Designing a minibinder against phosphoribosyl-AMP cyclohydrolase

The starting design is a 65-residue, three-helix minibinder that lays its first helix against phosphoribosyl-AMP cyclohydrolase from Nitrobacter hamburgensis.

Target: MSRPTSSSESGIEEGLAFQPRFDASGLVTCVATDARTGDVLMVAHMNEEALRRTVETGDAWYYSRSRKALWRKGESSGQVQRVVEMRTDCDQDAVWIKVEQRGAACHTGRRSCFYRAVTRGEGGEARVAFVDADRLFDPADVYHKKS

Starting design: QFEELSEEELRYRMSILVSLYQGAVKRAKNKSEKTRQAIAEEFTKNLTPKMKKLFYELLDEAEAQ

Backbone model:
Amino acid sequence: MSRPTSSSESGIEEGLAFQPRFDASGLVTCVATDARTGDVLMVAHMNEEALRRTVETGDAWYYSRSRKALWRKGESSGQVQRVVEMRTDCDQDAVWIKVEQRGAACHTGRRSCFYRAVTRGEGGEARVAFVDADRLFDPADVYHKKS
Amino acid sequence: QFEELSEEELRYRMSILVSLYQGAVKRAKNKSEKTRQAIAEEFTKNLTPKMKKLFYELLDEAEAQ
């Protein structure tokens, strides 16, 4: 009576293989969240090598487009992000890592890089305002003390 | 000092690397055996002998399907 309709090849959205889809620049977006609280800590990018290094070490590695270089989160400060879970989105062009982080994700000393909200000012204009974003350290105190 | 990744964790990580390898081969313009070998060497260069062995075992399993 009816023949099975050939569907598209088991596509990226329904397949069981991890197949990250890098963009034209060779990158996927990476969202990092605090594994304990669920808070978003930062958004960055990974190329294939950064993904490989992250998997190999269990620590988050990212790719900086401006520096054209890999970097390990916390290499200078010691505030590494240890990956406890990795997810990918429906078309696998982003990854979500849940990390254990002892200190700050942001070089400004804050736990999350999302420490300002976009709000309405008193005149009705869009503004940013600091929200409950504790500074865990003063960057000048942590990176190098100058005599 | 002990490196205490469980066998399950090692298998998980190496299976991810196999997936990334297969993607890299798919994206390569040239899919010759030489190219596949060069990609495999790049993907395994930082692995311990145990991890490398597991990588190739998992790759063989994945490509036998």

Target residues are labelled as such; all others are the binder's. R13, I16, L17, S19 and L20 cover a patch formed by target F18, P20, L51, R52 and V55. At its edge, R27 pairs with target E48 and E42 with target R52. All structures and binding effects here are computed, so experiments might show something different. Each candidate is compared with its parent, the best design so far.

1. Can you say whether A24R raises binding? Prediction: it does. Alanine on helix 1 hardly reaches target E48, whereas arginine lies against it and forms a salt bridge, apparently outweighing repulsion from target R52. Y12 also gains a hydrogen bond to the backbone of target M86. This candidate becomes the parent.

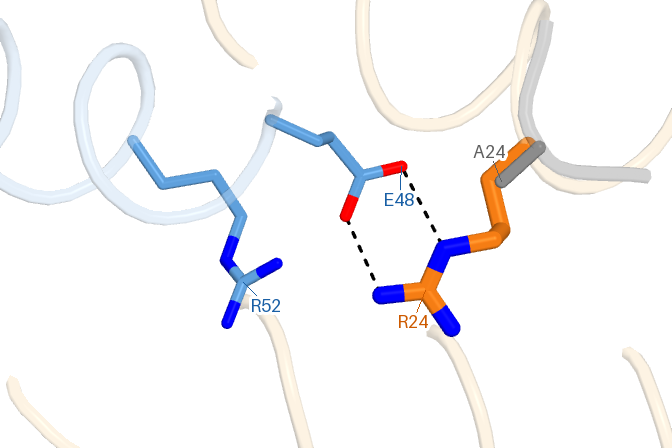
A24R beside target E48 and R52, with the old side chain gray, the new one orange and target residues blue. In every panel, a dashed line is a polar contact in that particular model; the text follows the consensus of the predictions, so the two can differ.

2. If I introduce R24N/F43Q, does binding go down? Prediction: yes, it drops. N24 hydrogen-bonds to target E48 but offers no charge, and Q43 on helix 2 loses the ring's contact with that glutamate. The salt bridges of R27 and E42 also disappear. Either substitution could be responsible.

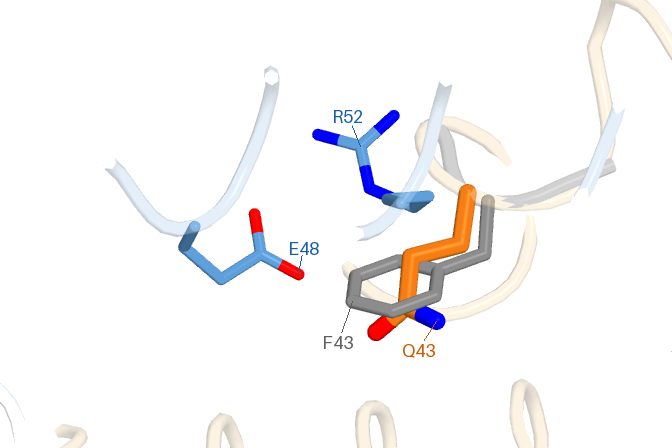
F43Q beside target E48 and R52.

3. Does R13T/I16W/R24K strengthen binding? Prediction: no, binding gets far weaker. In the parent, R13 hydrogen-bonds to the backbone of target T57, I16 rests on target F18 and V55, and R24 pairs with target E48. Tryptophan may be too bulky, but the candidate cannot be placed reliably, so the cause stays open.

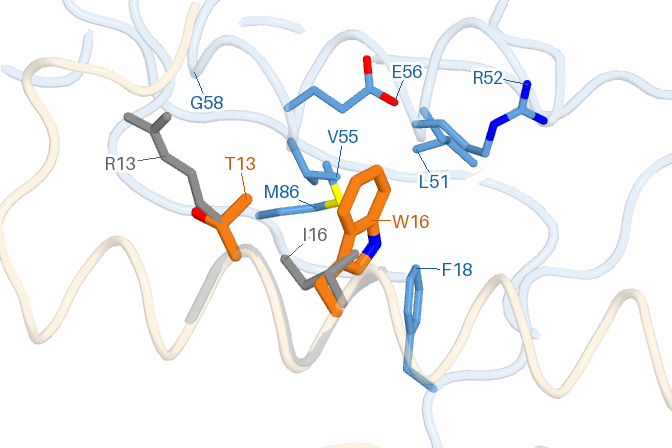
I16W and R13T laid onto the parent's pose, near target F18, V55 and M86.

4. Is K53R a gain-of-affinity substitution? Prediction: no, affinity is essentially unchanged. This helix 3 position keeps its charge, and neither side chain engages the target. The parent stays.

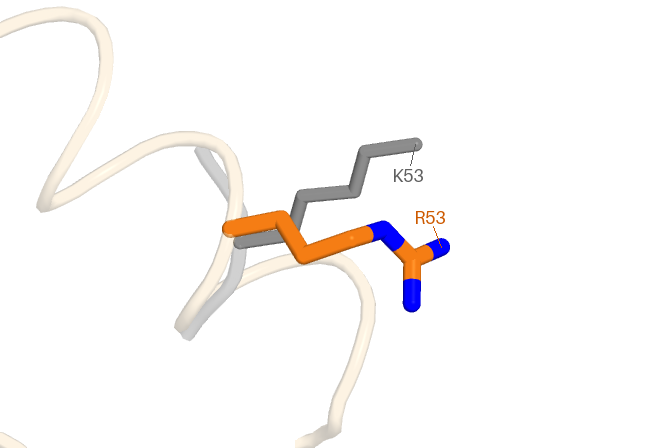
K53R, with no target residue near enough to draw.

5. Does the K31P candidate retain less affinity than the parent? Prediction: no, it retains about the same. Neither residue in this loop holds on to the target. E42 settles against target R52 without evident benefit, and the proline is not kept.

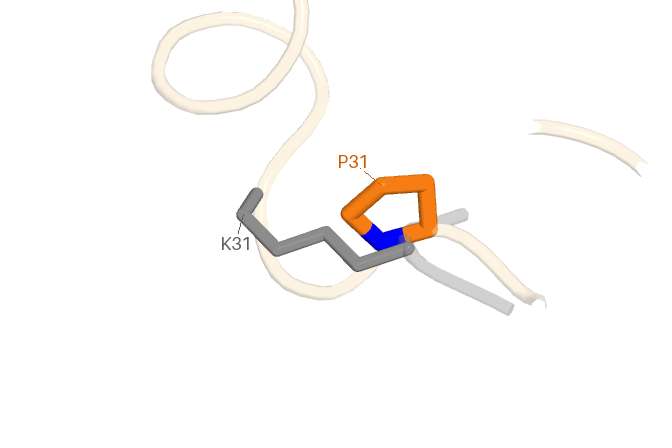
K31P, with no target residue within drawing range.

6. What is your verdict on M14L/Q22K/I39F: tighter, looser or the same binding? Prediction: about the same. M14 only grazes target V55, and none of the new side chains makes lasting contact. F2 and N46 pick up target E56 while Y12 loses its hydrogen bond, perhaps an even trade. The parent stays.

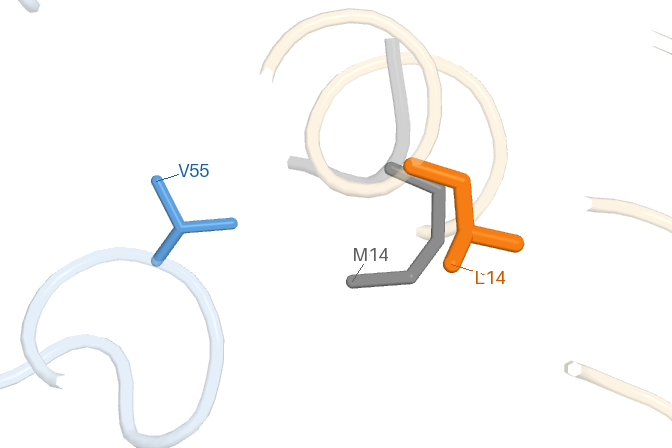
M14L near target V55.

7. Can you say whether L20I/R24A/N46D raises binding? Prediction: it doesn't; it lowers it sharply. I20 trades target P20 and R52 for target F18, and A24 gives up the salt bridge to target E48. In the loop, D46 pairs with target R53 but brings negative charge near target E56. L17 also leaves target V55.

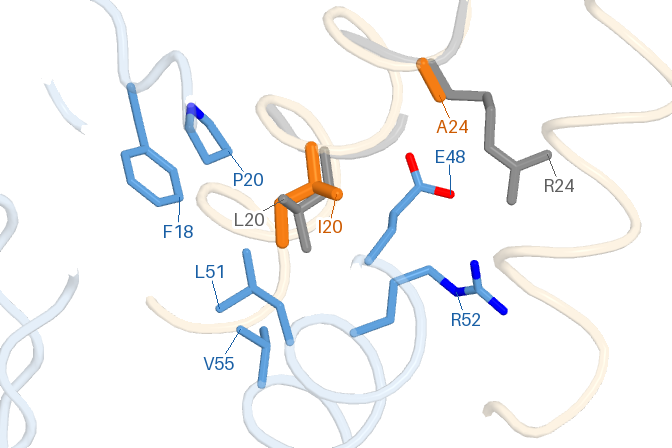
L20I and R24A among target F18, P20, E48, L51 and R52.

8. If I introduce Y12I/R13F, does binding go down? Prediction: yes, it drops steeply. The hydrogen bonds to the backbone of target M86 and T57 vanish. F13 lies against target V55, G58 and V83, but I12 makes no lasting contact, suggesting that nonpolar packing cannot replace those polar anchors.

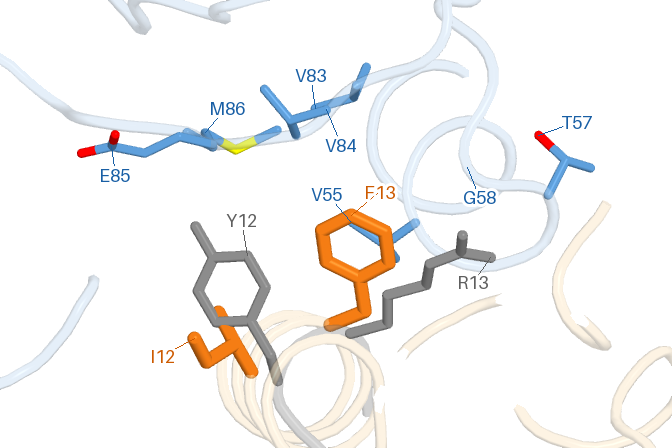
R13F and Y12I near target V55, T57, G58, V83 and M86.

9. Does E9D/L20A/E42M strengthen binding? Prediction: no, binding gets much weaker. Alanine probably leaves a gap where L20 meets target P20, L51 and R52, and methionine cannot keep E42's salt bridge. No dependable binding pose emerges to confirm either explanation.

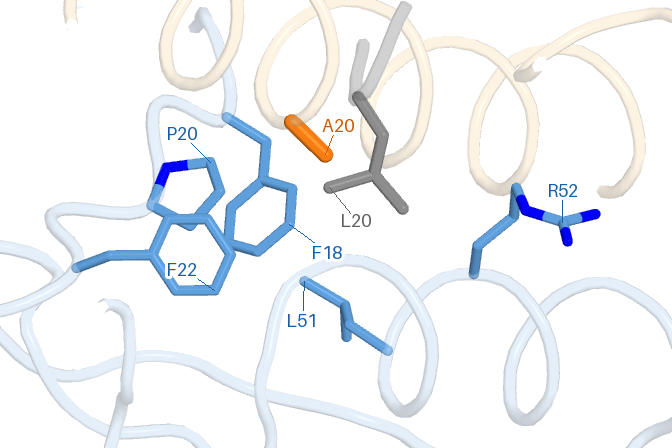
L20A among target F18, P20, F22, L51 and R52.

10. Is R24A/T44V/L54I a gain-of-affinity combination? Prediction: no, it reduces affinity. Positions 44 and 54 make no lasting target contact before or after, so the lost bridge from R24 to target E48 is the likeliest cause, consistent with candidate 1.

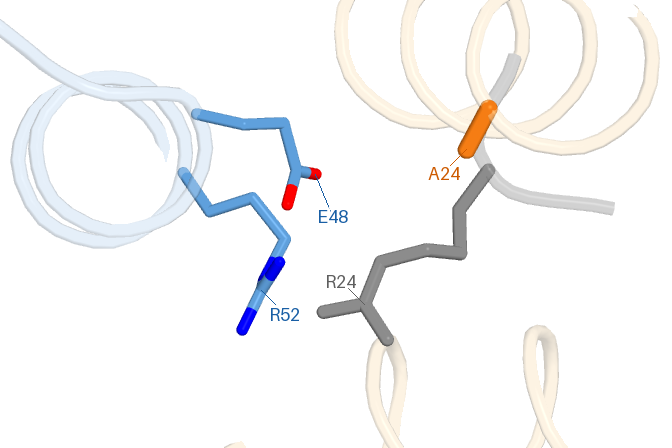
R24A beside target E48 and R52.

11. Does the L20I/R24A candidate retain less affinity than the parent? Prediction: yes, it retains less. R24's bridge is gone again, and isoleucine, branched closer to the backbone, misses target P20 and R52. The loss is milder than in candidate 7, which differs only by N46D, so that aspartate appears harmful in this setting.

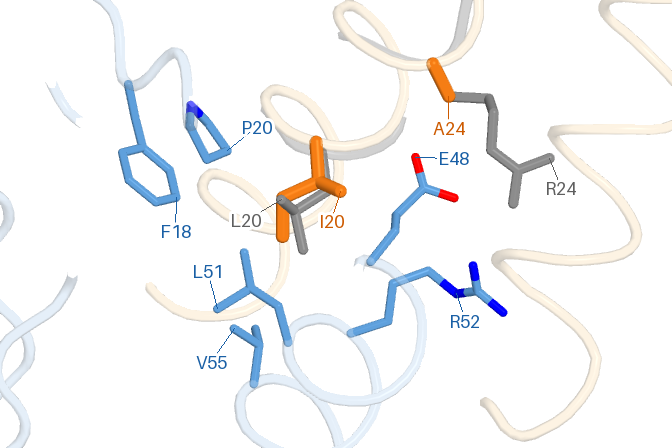
L20I and R24A with target F18, P20, E48, L51 and R52.

12. What is your verdict on R24E: tighter, looser or the same binding? Prediction: far looser. Glutamate faces target E48 with a like charge, and R27 loses its bridge to that residue too. Arginine, alanine and glutamate thus rank as attraction, neutrality and repulsion would suggest.

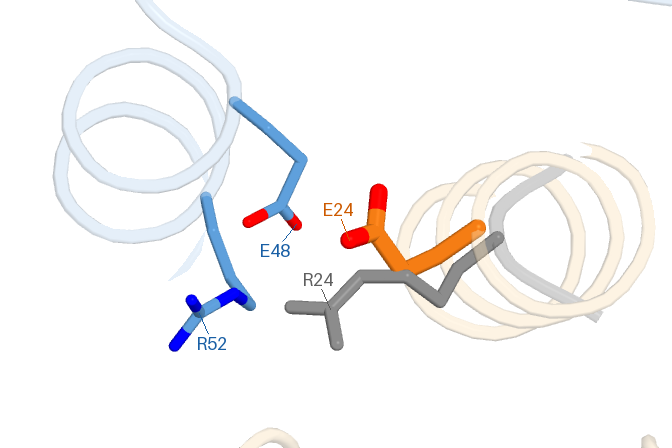
R24E beside target E48 and R52.

13. Can you say whether I16V/E42D/N46K raises binding? Prediction: it doesn't; it lowers it. The smaller V16 still touches target F18 and V55, and D42 keeps the bridge to target R52. K46 approaches the positive target R53 without finding an acidic partner. Thinner packing or that repulsion could explain the loss.

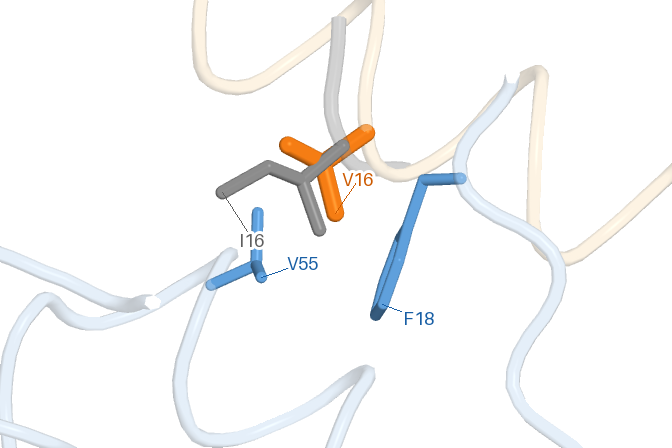
I16V against target F18 and V55.

14. If I introduce R13I/R24K, does binding go down? Prediction: yes, it drops greatly. Isoleucine cannot make R13's side-chain hydrogen bond, and lysine keeps R24's charge with less reach. As with candidate 3, which also replaces both arginines, the pose is too uncertain to assign blame.

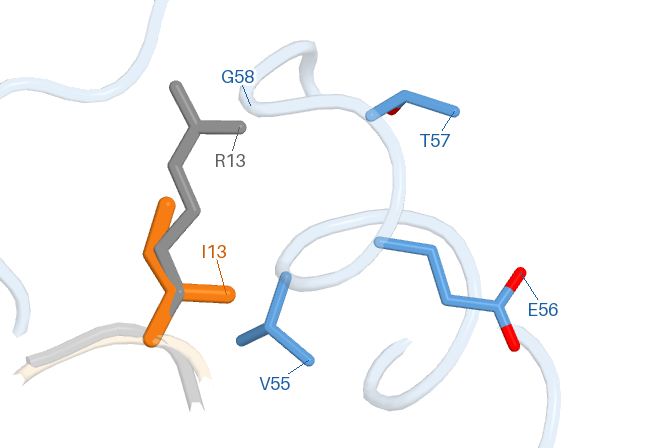
R13I laid onto the parent's pose, near target V55, E56, T57 and G58.

15. Does E42D/N46R strengthen binding? Prediction: yes, it does. Where N46 only brushes the surface, R46 bridges target E49 and E56 and lies along target R53, despite the positive charges nearby. D42 keeps the bridge to target R52, adds a backbone hydrogen bond with it, and no longer crowds target E48. Candidate 13 also carries D42, hinting that arginine suits position 46 better than lysine, though I16V clouds that comparison. This becomes the parent.

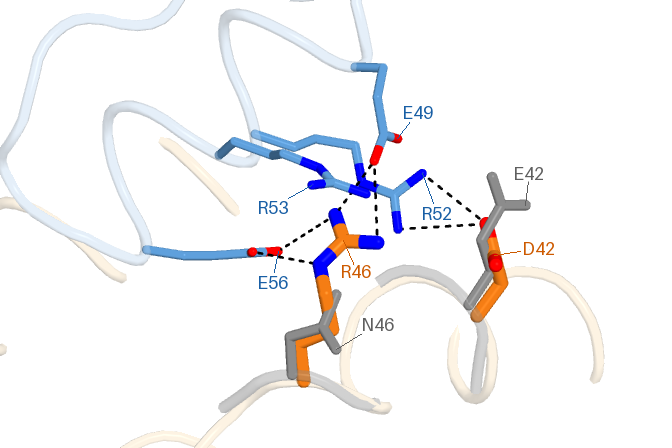
N46R and E42D with target E49, R52, R53 and E56.

16. Is F2M/L5V/T35V a gain-of-affinity combination? Prediction: yes, affinity improves. None of these positions holds the target before or after, so their own contacts do not explain it. The effect may be indirect: E9 now pairs with target R82, and R13 hydrogen-bonds to the backbone of target V55 and E56. All three substitutions carry forward.

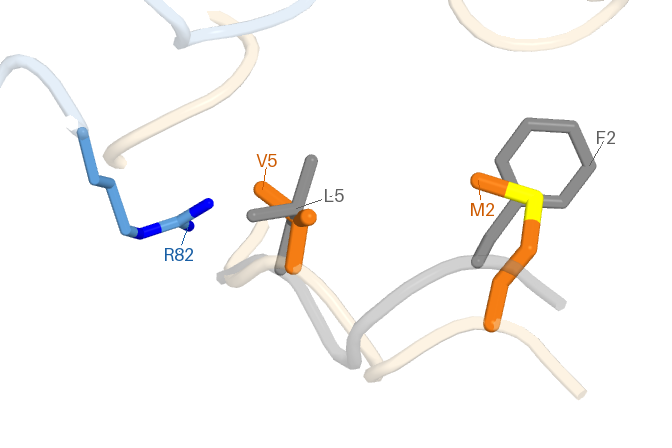
L5V and F2M, with target R82.

17. Does the M2N/Y12R/S15T candidate retain less affinity than the parent? Prediction: yes, it retains less. R12 loses tyrosine's bond to the backbone of target M86, and E9's bridge goes too, while new backbone bonds from R13 and S19 apparently fail to compensate. Positions 2 and 15 stay out of contact, making Y12R a plausible but unproven cause.

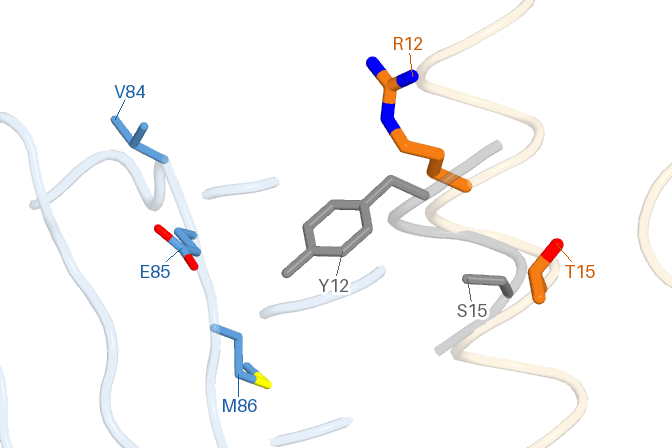
Y12R and S15T near target V84, E85 and M86.

18. What is your verdict on K26T: tighter, looser or the same binding? Prediction: about the same. K26 on helix 1 merely skims target Q19, so threonine seems to give up little by missing it. The parent stays.

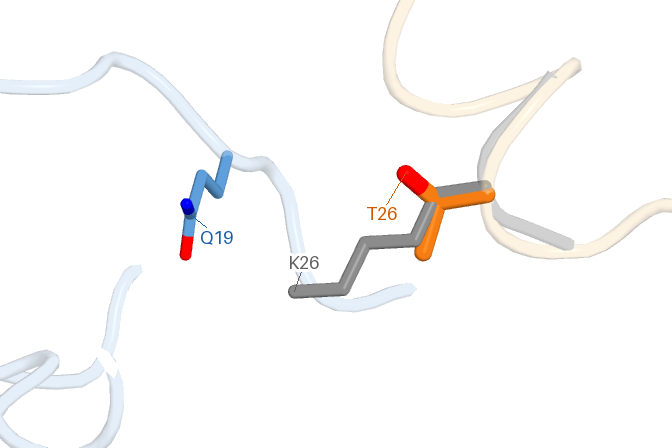
K26T near target Q19.

The best design is candidate 16, which carries F2M/L5V/A24R/T35V/E42D/N46R. It is predicted to bind far better than the start, with a confidently modelled interface.

Final design: QMEEVSEEELRYRMSILVSLYQGRVKRAKNKSEKVRQAIAEDFTKRLTPKMKKLFYELLDEAEAQ

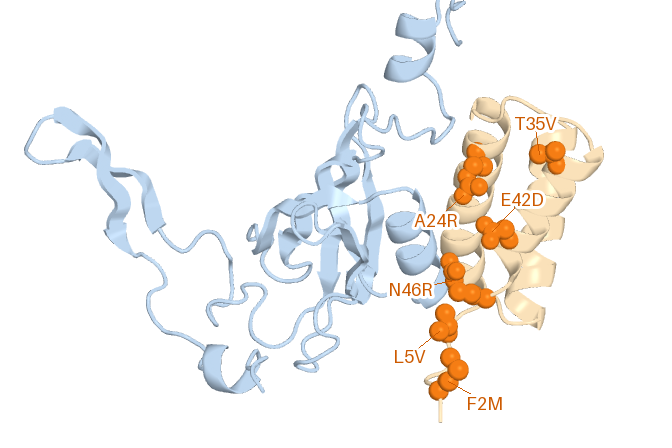
The final complex, with the target pale blue, the binder pale orange and side chains that differ from the start as orange spheres.

For this target, the predictions favor a nonpolar center ringed by matched charges. I16, L17 and L20 cover the patch around target F18, P20, L51 and V55. Arginines at 24 and 27 meet target E48, arginine at 46 spans target E49 and E56, and acidic residues at 42 and 9 pair with target R52 and R82. Tyrosine at 12 and arginine at 13 anchor the helix to the target's backbone.

The predictions argue most directly against acidic residues at 24 or 46, and against losing the charge at 24. Replacing Y12 or R13 and reshaping I16 or L20 also look risky, although those substitutions appear only in combinations. Positions outside the interface are often tolerant, yet changing them can still shift predicted binding.